# Substitutions in a minibinder against an HK97 gp10 family phage protein

A tryptophan marked the binding site on the target, an HK97 gp10 family phage protein. It lay in a helical patch of leucine and phenylalanine side chains, bordered by lysines and arginines.

Target sequence: MRSGWLSSTSRADRYRKAYLSRSQQQRHSFSAQTTNRRLQMAKGWYVSNEFKRRLSRLPQKVQKETNKAIEQNADEWVKWSRKLAPVDPEDGIHLRPSIRHYETETGGQVVRAGGEATTRPVKNGQNATFDYATAVEFGTVKMPAQPFFWTAYRLFRDKFGRRRSRAMNKAIKDFNDGK

Starting sequence of the 70-residue binder: MHINLEDPKIQKAIDKYARDYAKASSKEEKAKLKAKFKKKLKAIAKEKGYPYSNEYVDALAELVESAMED

In silico complex, binder last:
């Protein structure tokens, strides 16, 4: 399997780095983003590993205050995703309750939609399943997409970033000032 | 697809709403801006063939308003 940065020869490797690095970055930002959105919604979104690493190096009091801001962001994301999500009028598919967040063991938040409660078998005699939350968010051949989860994230992304940064910066200042 | 946030007309409508909202000083003015924004969203959706419900448009407008408030 080729990863785009295979080191096999020095000349070919130098050319490959210059050429494939740009192409690999472009492909990752474009196609991987779409695939990751389906998986991230189903398995859970959480703050980047880079941010978690930076946060873990700060005093515990700063981590606690920053995680409070992250939880407020998760609350808003879940609230508005639920408001955008359609209500299933028929029976027992509960899309809105499947939109939730919870604290991780490291103090951060996981935000997700769908799962067991919204998952059904595709056809008789098959093990294939489909998640109604994914069908609503991304659409199917029979159903136009009605995005709720990434719609809310996209519109709140800047506010979430500002709230998190302000909380962390204030906590750092308070720590440095002896508070 | 319902109202598509990547549509340039939708983005322009959101940007105008955000600019006007930032300048508004009263609840009445902000309410009028939100109503105008909902009408614009519906007009774009009809033009582009985006399916929508009034509930979805209402929720989206409230979401955009909340995203503008800190």
């Amino acid at each position: 399997m080729r990863s785009g940065w295979l080191s096999s020869t020095s000349r070919a490797d130098r050319y490959r780095k210059a050429y494939l690095s740009r192409s690999q970055q472009q492909r990752h930002s474009f196609s991987a983003q779409t695939t990751n959105r389906r998986l991230q919604m189903a398995k859970g979104w959480y703050v980047s590993n880079e941010f978690k690493r930076r946060l873990s190096r700060l005093p515990q009091k700063v981590q606690k205050e920053t995680n409070k801001a992250i939880e407020q962001n998760a609350d808003e994301w879940v609230k508005w995703s639920r408001k955008l999500a359609p209500v299933d009028p028929e029976d027992g598919i509960h899309l809105r309750p499947s939109i939730r967040h919870y604290e991780t063991e490291t103090g951060g938040q996981v935000v997700r939609a769908g799962g067991e409660a919204t998952t059904r078998p595709v056809k008789n005699g098959q093990n294939a399943t489909f998640d109604y939350a994914t069908a609503v968010e991304f659409g199917t051949v029979k159903m136009p997409a009605q995005p709720f989860f990434w719609t809310a994230y996209r519109l709140f992304r800047d506010k979430f970033g500002r709230r998190r940064s302000r909380a962390m910066n204030k906590a750092i200042k308070d720590f440095n000032d002896g508070k | 697809m319902h109202i598509n946030l990547e549509d340039p007309k939708i983005q322009k409508a959101i940007d105008k709403y955000a600019r006007d909202y930032a300048k508004a000083s009263s609840k009445e003015e902000k309410a009028k801006l939100k109503a105008k924004f909902k009408k614009k969203l519906k007009a774009i959706a009809k033009e582009k063939g985006y399916p929508y419900s009034n509930e979805y448009v209402d929720a989206l407008a409230e979401l955009v308003e909340s995203a503008m408030e800190d």

All structures and outcomes were computational predictions, and none was measured.

Initially, binder helix 3 laid Y56, A59, E62, L63, S66 and A67 across the target surface formed by W80, K83, L84, L155 and F156. The binder's terminal D70 paired with target R166, while its N-terminal loop reached target A145, Q146, T151, R154 and L155. Each mutant was built on and compared with the incumbent, the best design at that point.

## 1. E55Q

E55Q, in helix 3, was predicted to be neutral. The glutamate had no stable partner, whereas glutamine hydrogen-bonded to the backbone of target K83. This peripheral bond may have done little more than replace one to water, and the starting design remained the incumbent.

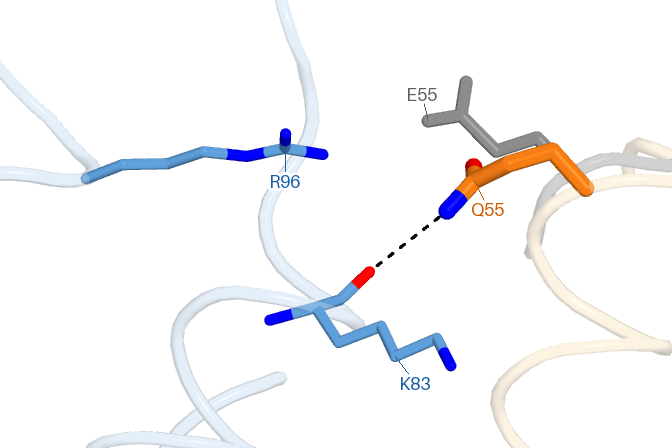
E55Q near target K83 and R96, with the old side chain gray, the new one orange and target residues blue. Throughout, dashed lines are the polar contacts of just the one model drawn; the text goes by what most predictions agree on, which may be fewer bonds.

## 2. Y56Q

Predicted affinity was essentially unchanged by Y56Q, which was not retained. The helix 3 tyrosine had rested against target L84 and Q146, and glutamine kept neither contact. Binder L5 and E6 gained packing with target P147, and binder A67 with target L155, possibly in compensation.

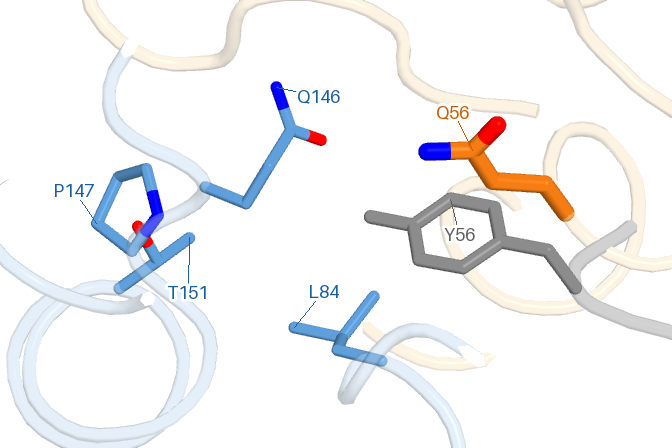
Y56Q beside target L84, Q146, P147 and T151.

## 3. D70Y

At the binder's C-terminus, D70Y was predicted to impair binding. The salt bridge to target R166 gave way to packing against K159, R163 and R166. A negative charge probably suited this basic cluster better than a ring did.

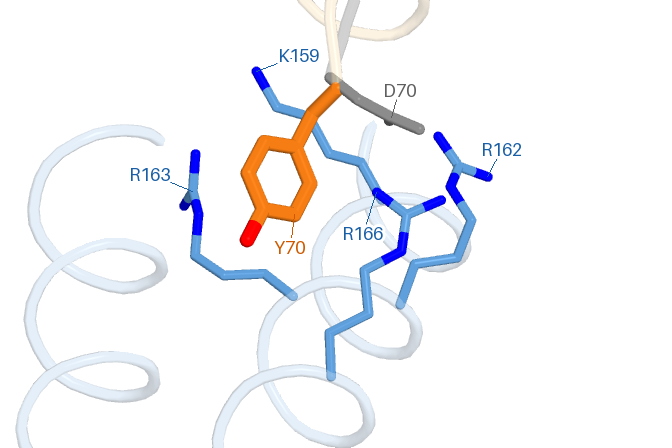
D70Y among target K159, R162, R163 and R166.

## 4. S66N

The helix 3 substitution S66N performed on a par with the incumbent in silico and was set aside. Asparagine preserved the packing with target W80 and F156 and the backbone hydrogen bond to K159, but lost serine's hydrogen bond to E76. That bond therefore appeared dispensable.

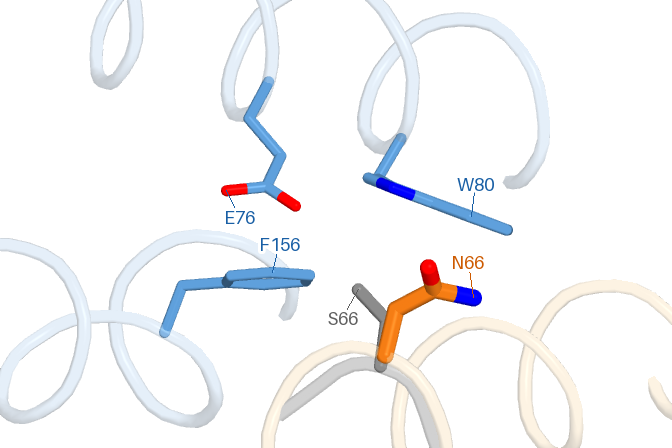
S66N with target E76, W80 and F156, the old binder overlaid on the new pose.

## 5. L60M

L60M was predicted to destabilize the complex. Leucine, in helix 3, had only grazed target L84 and L155. Methionine packed against both, and binder E62 gained a salt bridge to target K83, so the contacts did not explain the decline.

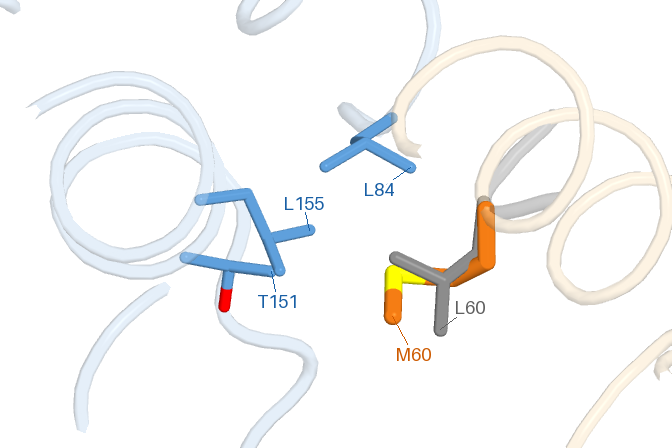
L60M with target L84, T151 and L155, the old binder overlaid on the new pose.

## 6. Y56S and E62Y

The mutant carrying Y56S and E62Y, both in helix 3, underperformed in silico. Serine lost the packing with target L84 and Q146, while Y62 lay against target W80 as glutamate had. The tolerance of Y56Q cast some suspicion on E62Y, but neither substitution was tested alone.

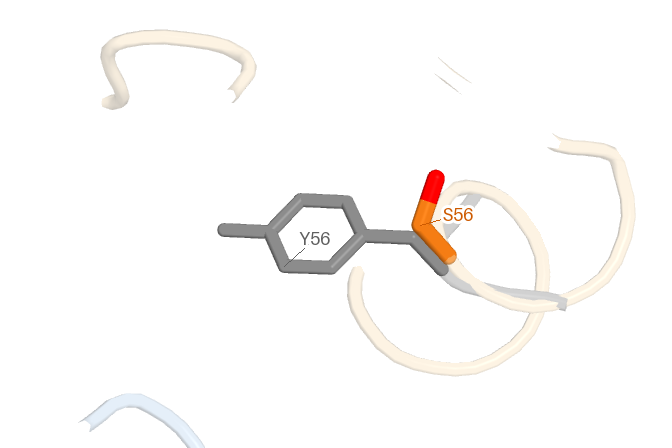
Y56S, the old binder overlaid on the new pose, with no target residue near enough to draw.

## 7. A67D and D70Y

Predicted affinity decreased sharply when A67D accompanied D70Y. In helix 3, D67 kept alanine's contact with target F156 and added target Y15, but binder S66 lost its packing with F156. Y70 exchanged the R166 salt bridge for packing with target K159 and R163 and backbone hydrogen bonds to target R11 and R14. Since D70Y alone had cost less, A67D probably added to the damage, perhaps by placing a charge against the hydrophobic patch.

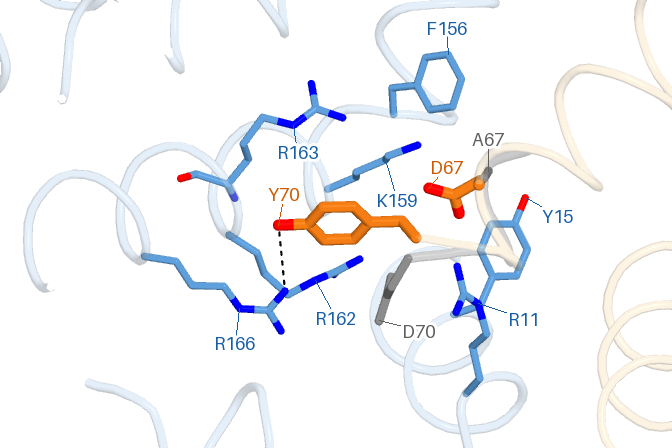
A67D and D70Y with target R11, Y15, F156, K159, R163 and R166, the old binder overlaid on the new pose.

## 8. D70F

D70F was predicted to be deleterious. Phenylalanine lay against target K159, R162, R163 and R166, the binder shifted, and its A67 reached target L155. As with tyrosine, broader packing apparently failed to repay the lost salt bridge.

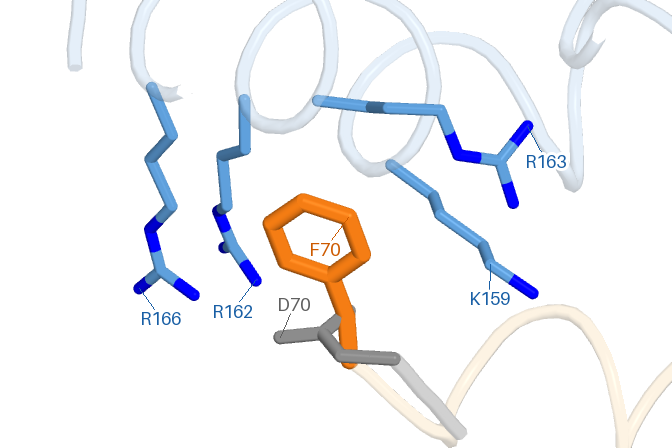
D70F among target K159, R162, R163 and R166.

## 9. P51I and D70W

Together, P51I and D70W were predicted to impair binding severely. Binder loop position 51 had no persistent target contact before or after. Tryptophan replaced the salt bridge with packing against target K159, R162, R163 and R166, and in the altered pose binder E62 paired with target K83. The result fitted the other aromatics at position 70, although removing a loop-stiffening proline may also have contributed.

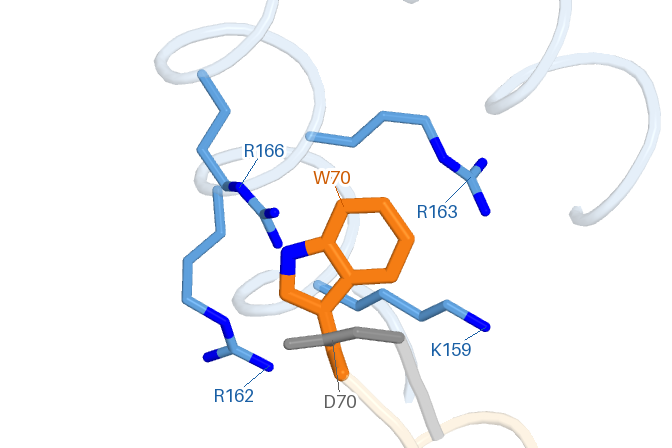
D70W beside target K159, R162, R163 and R166.

## 10. L63A

L63A was predicted to improve binding, and this mutant became the incumbent. From helix 3, leucine had contacted target W80, L84, A152, L155 and F156, whereas alanine reached only W80 and F156. Binder D15 also gained a salt bridge to target R16. The smaller side chain may have let the helix settle more comfortably, suggesting that an extensively packed residue can still be too large.

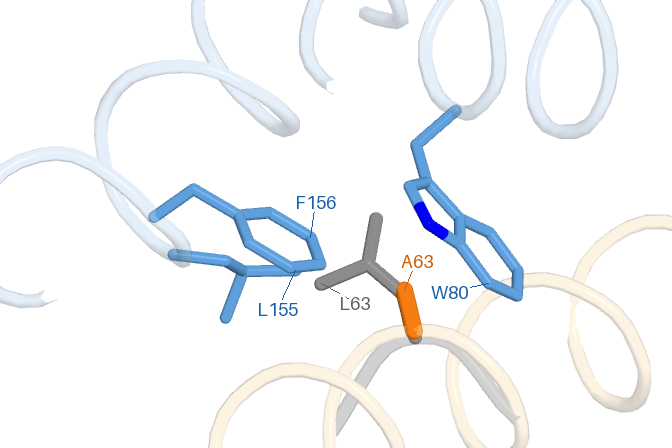
L63A with target W80, L155 and F156, the old binder overlaid on the new pose.

## 11. S25D and A59I

Predicted affinity increased with S25D and A59I, and both were carried forward. Binder loop position 25 made no lasting target contact in either form. In helix 3, alanine had touched target K83 and L84, and isoleucine retained only K83.

The binder moved, bringing its E6 against target P147 and its A67 against target L155. Binder H2 lost its backbone hydrogen bond to target A145, and binder L5 and I14 left target L155 and Y19, respectively. Its place at the interface made A59I the likelier cause, but the effects were not separated.

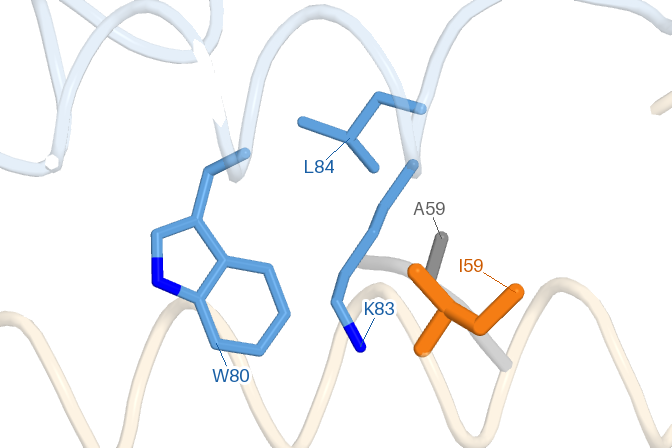
A59I beside target W80, K83 and L84.

## 12. H2G

In the N-terminal loop, H2G was predicted to be deleterious. Histidine had only brushed target P86 and Q146, and glycine had no stable contact. Binder E6 left target P147, while binder I59 gained target L84. Glycine may have loosened the loop, though these modest changes gave no firm explanation.

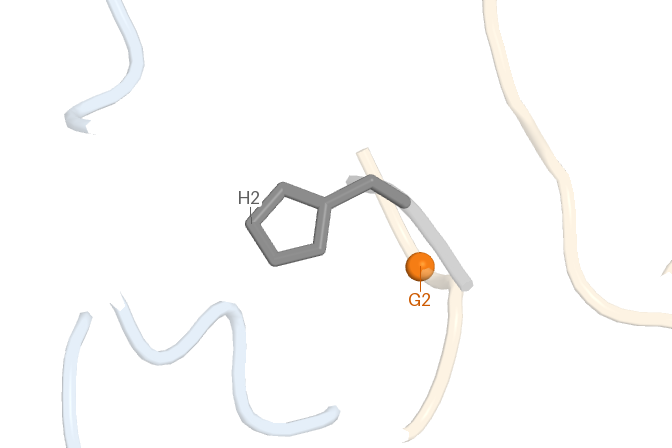
H2G, the old binder overlaid on the new pose, with no target residue near enough to draw.

## 13. H2Y and E6D

The loop substitutions H2Y and E6D were jointly predicted to be neutral and were not kept. Y2 restored the backbone hydrogen bond to target A145 and packed against Q146, while D6 traded target P147 for a salt bridge to R154. As the pose changed, binder M1 met target P147 and binder L5 met target R154 and L155, but binder A67 left L155. Gains and losses seemingly balanced.

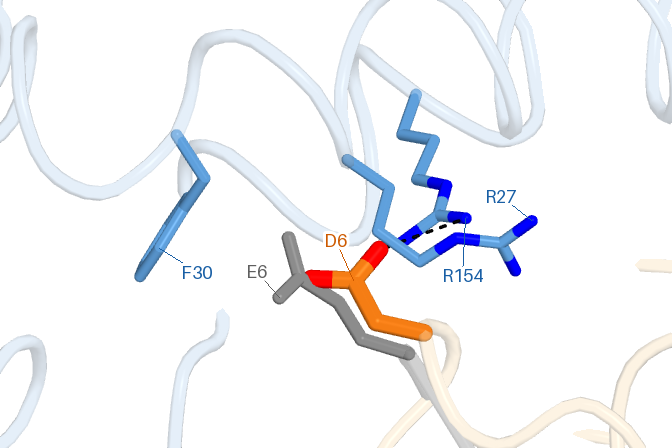
E6D with target R27, F30 and R154, the old binder overlaid on the new pose.

## 14. I59V and M68L

I59V and M68L, in helix 3, left predicted affinity about level, and the incumbent stood. Valine contacted target W80 and L84 as well as K83, while L68 lost methionine's faint contact with target L155. The repositioned binder's M1, H2 and L5 engaged target P147, A145 and L155, respectively, as its E6 and A67 left P147 and L155. This appeared to be an alternative arrangement of similar quality.

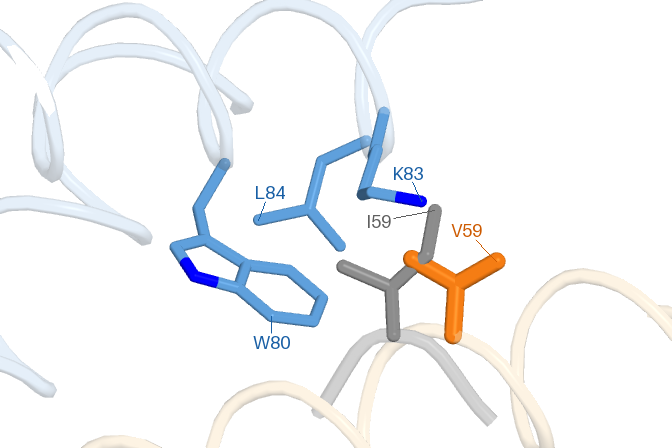
I59V with target W80, K83 and L84, the old binder overlaid on the new pose.

## 15. E6G

E6G was predicted to stabilize the complex and was adopted. Glutamate had packed against target P147, which glycine scarcely reached. Elsewhere, binder N4 and Y56 formed hydrogen bonds to the backbones of target A145 and L84, respectively, and binder L5 packed against L84. Glycine's small size or backbone freedom may have allowed the N-terminal loop to reseat.

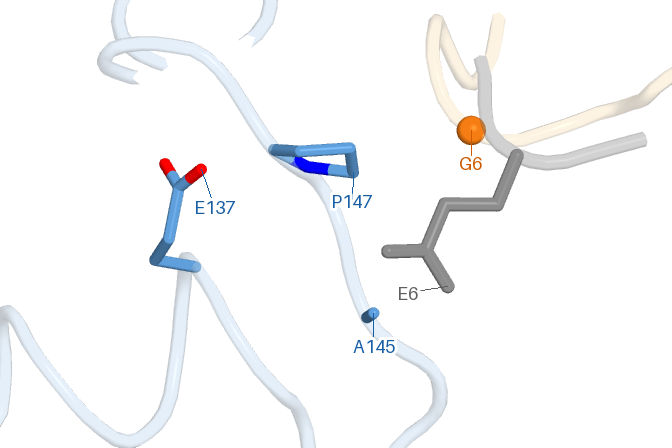
E6G near target E137, A145 and P147.

## 16. A67E

A67E underperformed the incumbent in silico. Alanine, in helix 3, had sat against target L155 and F156. Glutamate kept F156, added packing with K159, hydrogen-bonded with K159 and R162, and formed a salt bridge to R162. Binder M1, Q11 and A63 also gained contacts, but binder N4 lost its bond to target A145 and binder L60 left target L84. As with A67D, an acid seemed poorly suited to this hydrophobic spot, even with a basic partner nearby.

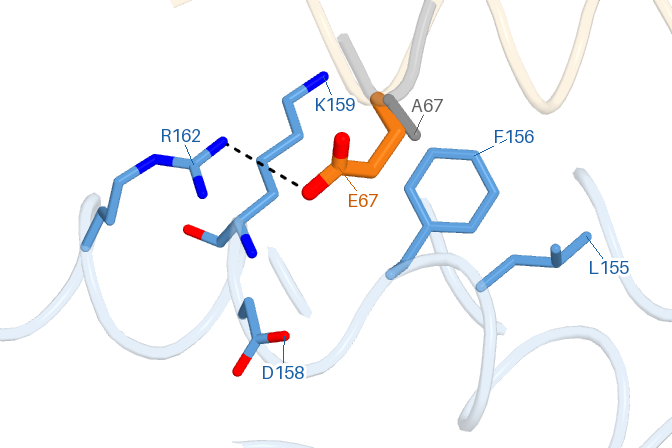
A67E with target L155, F156, D158, K159 and R162, the old binder overlaid on the new pose.

## The final design and the target's preferences

The best design combined E6G, S25D, A59I and L63A. It far outperformed the starting design in silico, and its interface was predicted with confidence.

Final sequence: MHINLGDPKIQKAIDKYARDYAKADSKEEKAKLKAKFKKKLKAIAKEKGYPYSNEYVDILAEAVESAMED

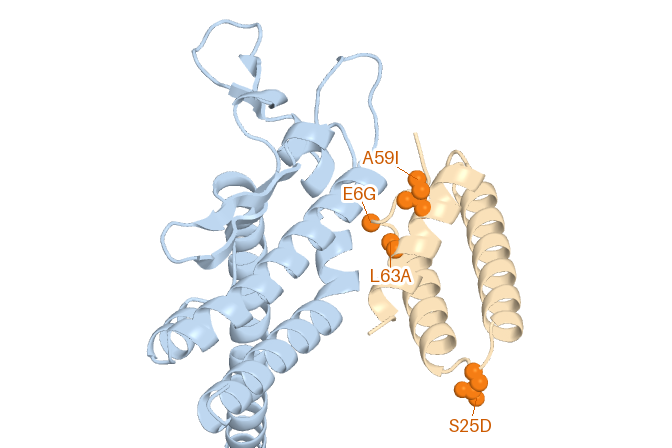
The final complex, with the target pale blue, the binder pale orange and side chains that differ from the start as orange spheres.

Binder helix 3 carried most of the modelled interface. Its E62, A63 and S66 covered target W80, its Y56 and L60 met L84, its I59 met K83, and its A67 met L155 and F156. Outside this helix, binder N4 bonded to the target's A145 backbone, binder L5 packed against target L84 and T151, and binder D15 and D70 paired with target R154 and R166, respectively.

The predictions favored small nonpolar side chains at binder positions 63 and 67, leucine at 60, aspartate at 70 and glycine at 6. A branched hydrophobic residue at 59 was supported only in combination with other changes, and positions 55, 56 and 66 tolerated amide side chains. The predictions disfavored aromatics at 70, acids at 67, methionine at 60 and glycine at 2. Overall, they favored a helix with little bulk facing W80 and F156 and a negative charge at the basic rim, while added contacts alone were a poor guide to improvement.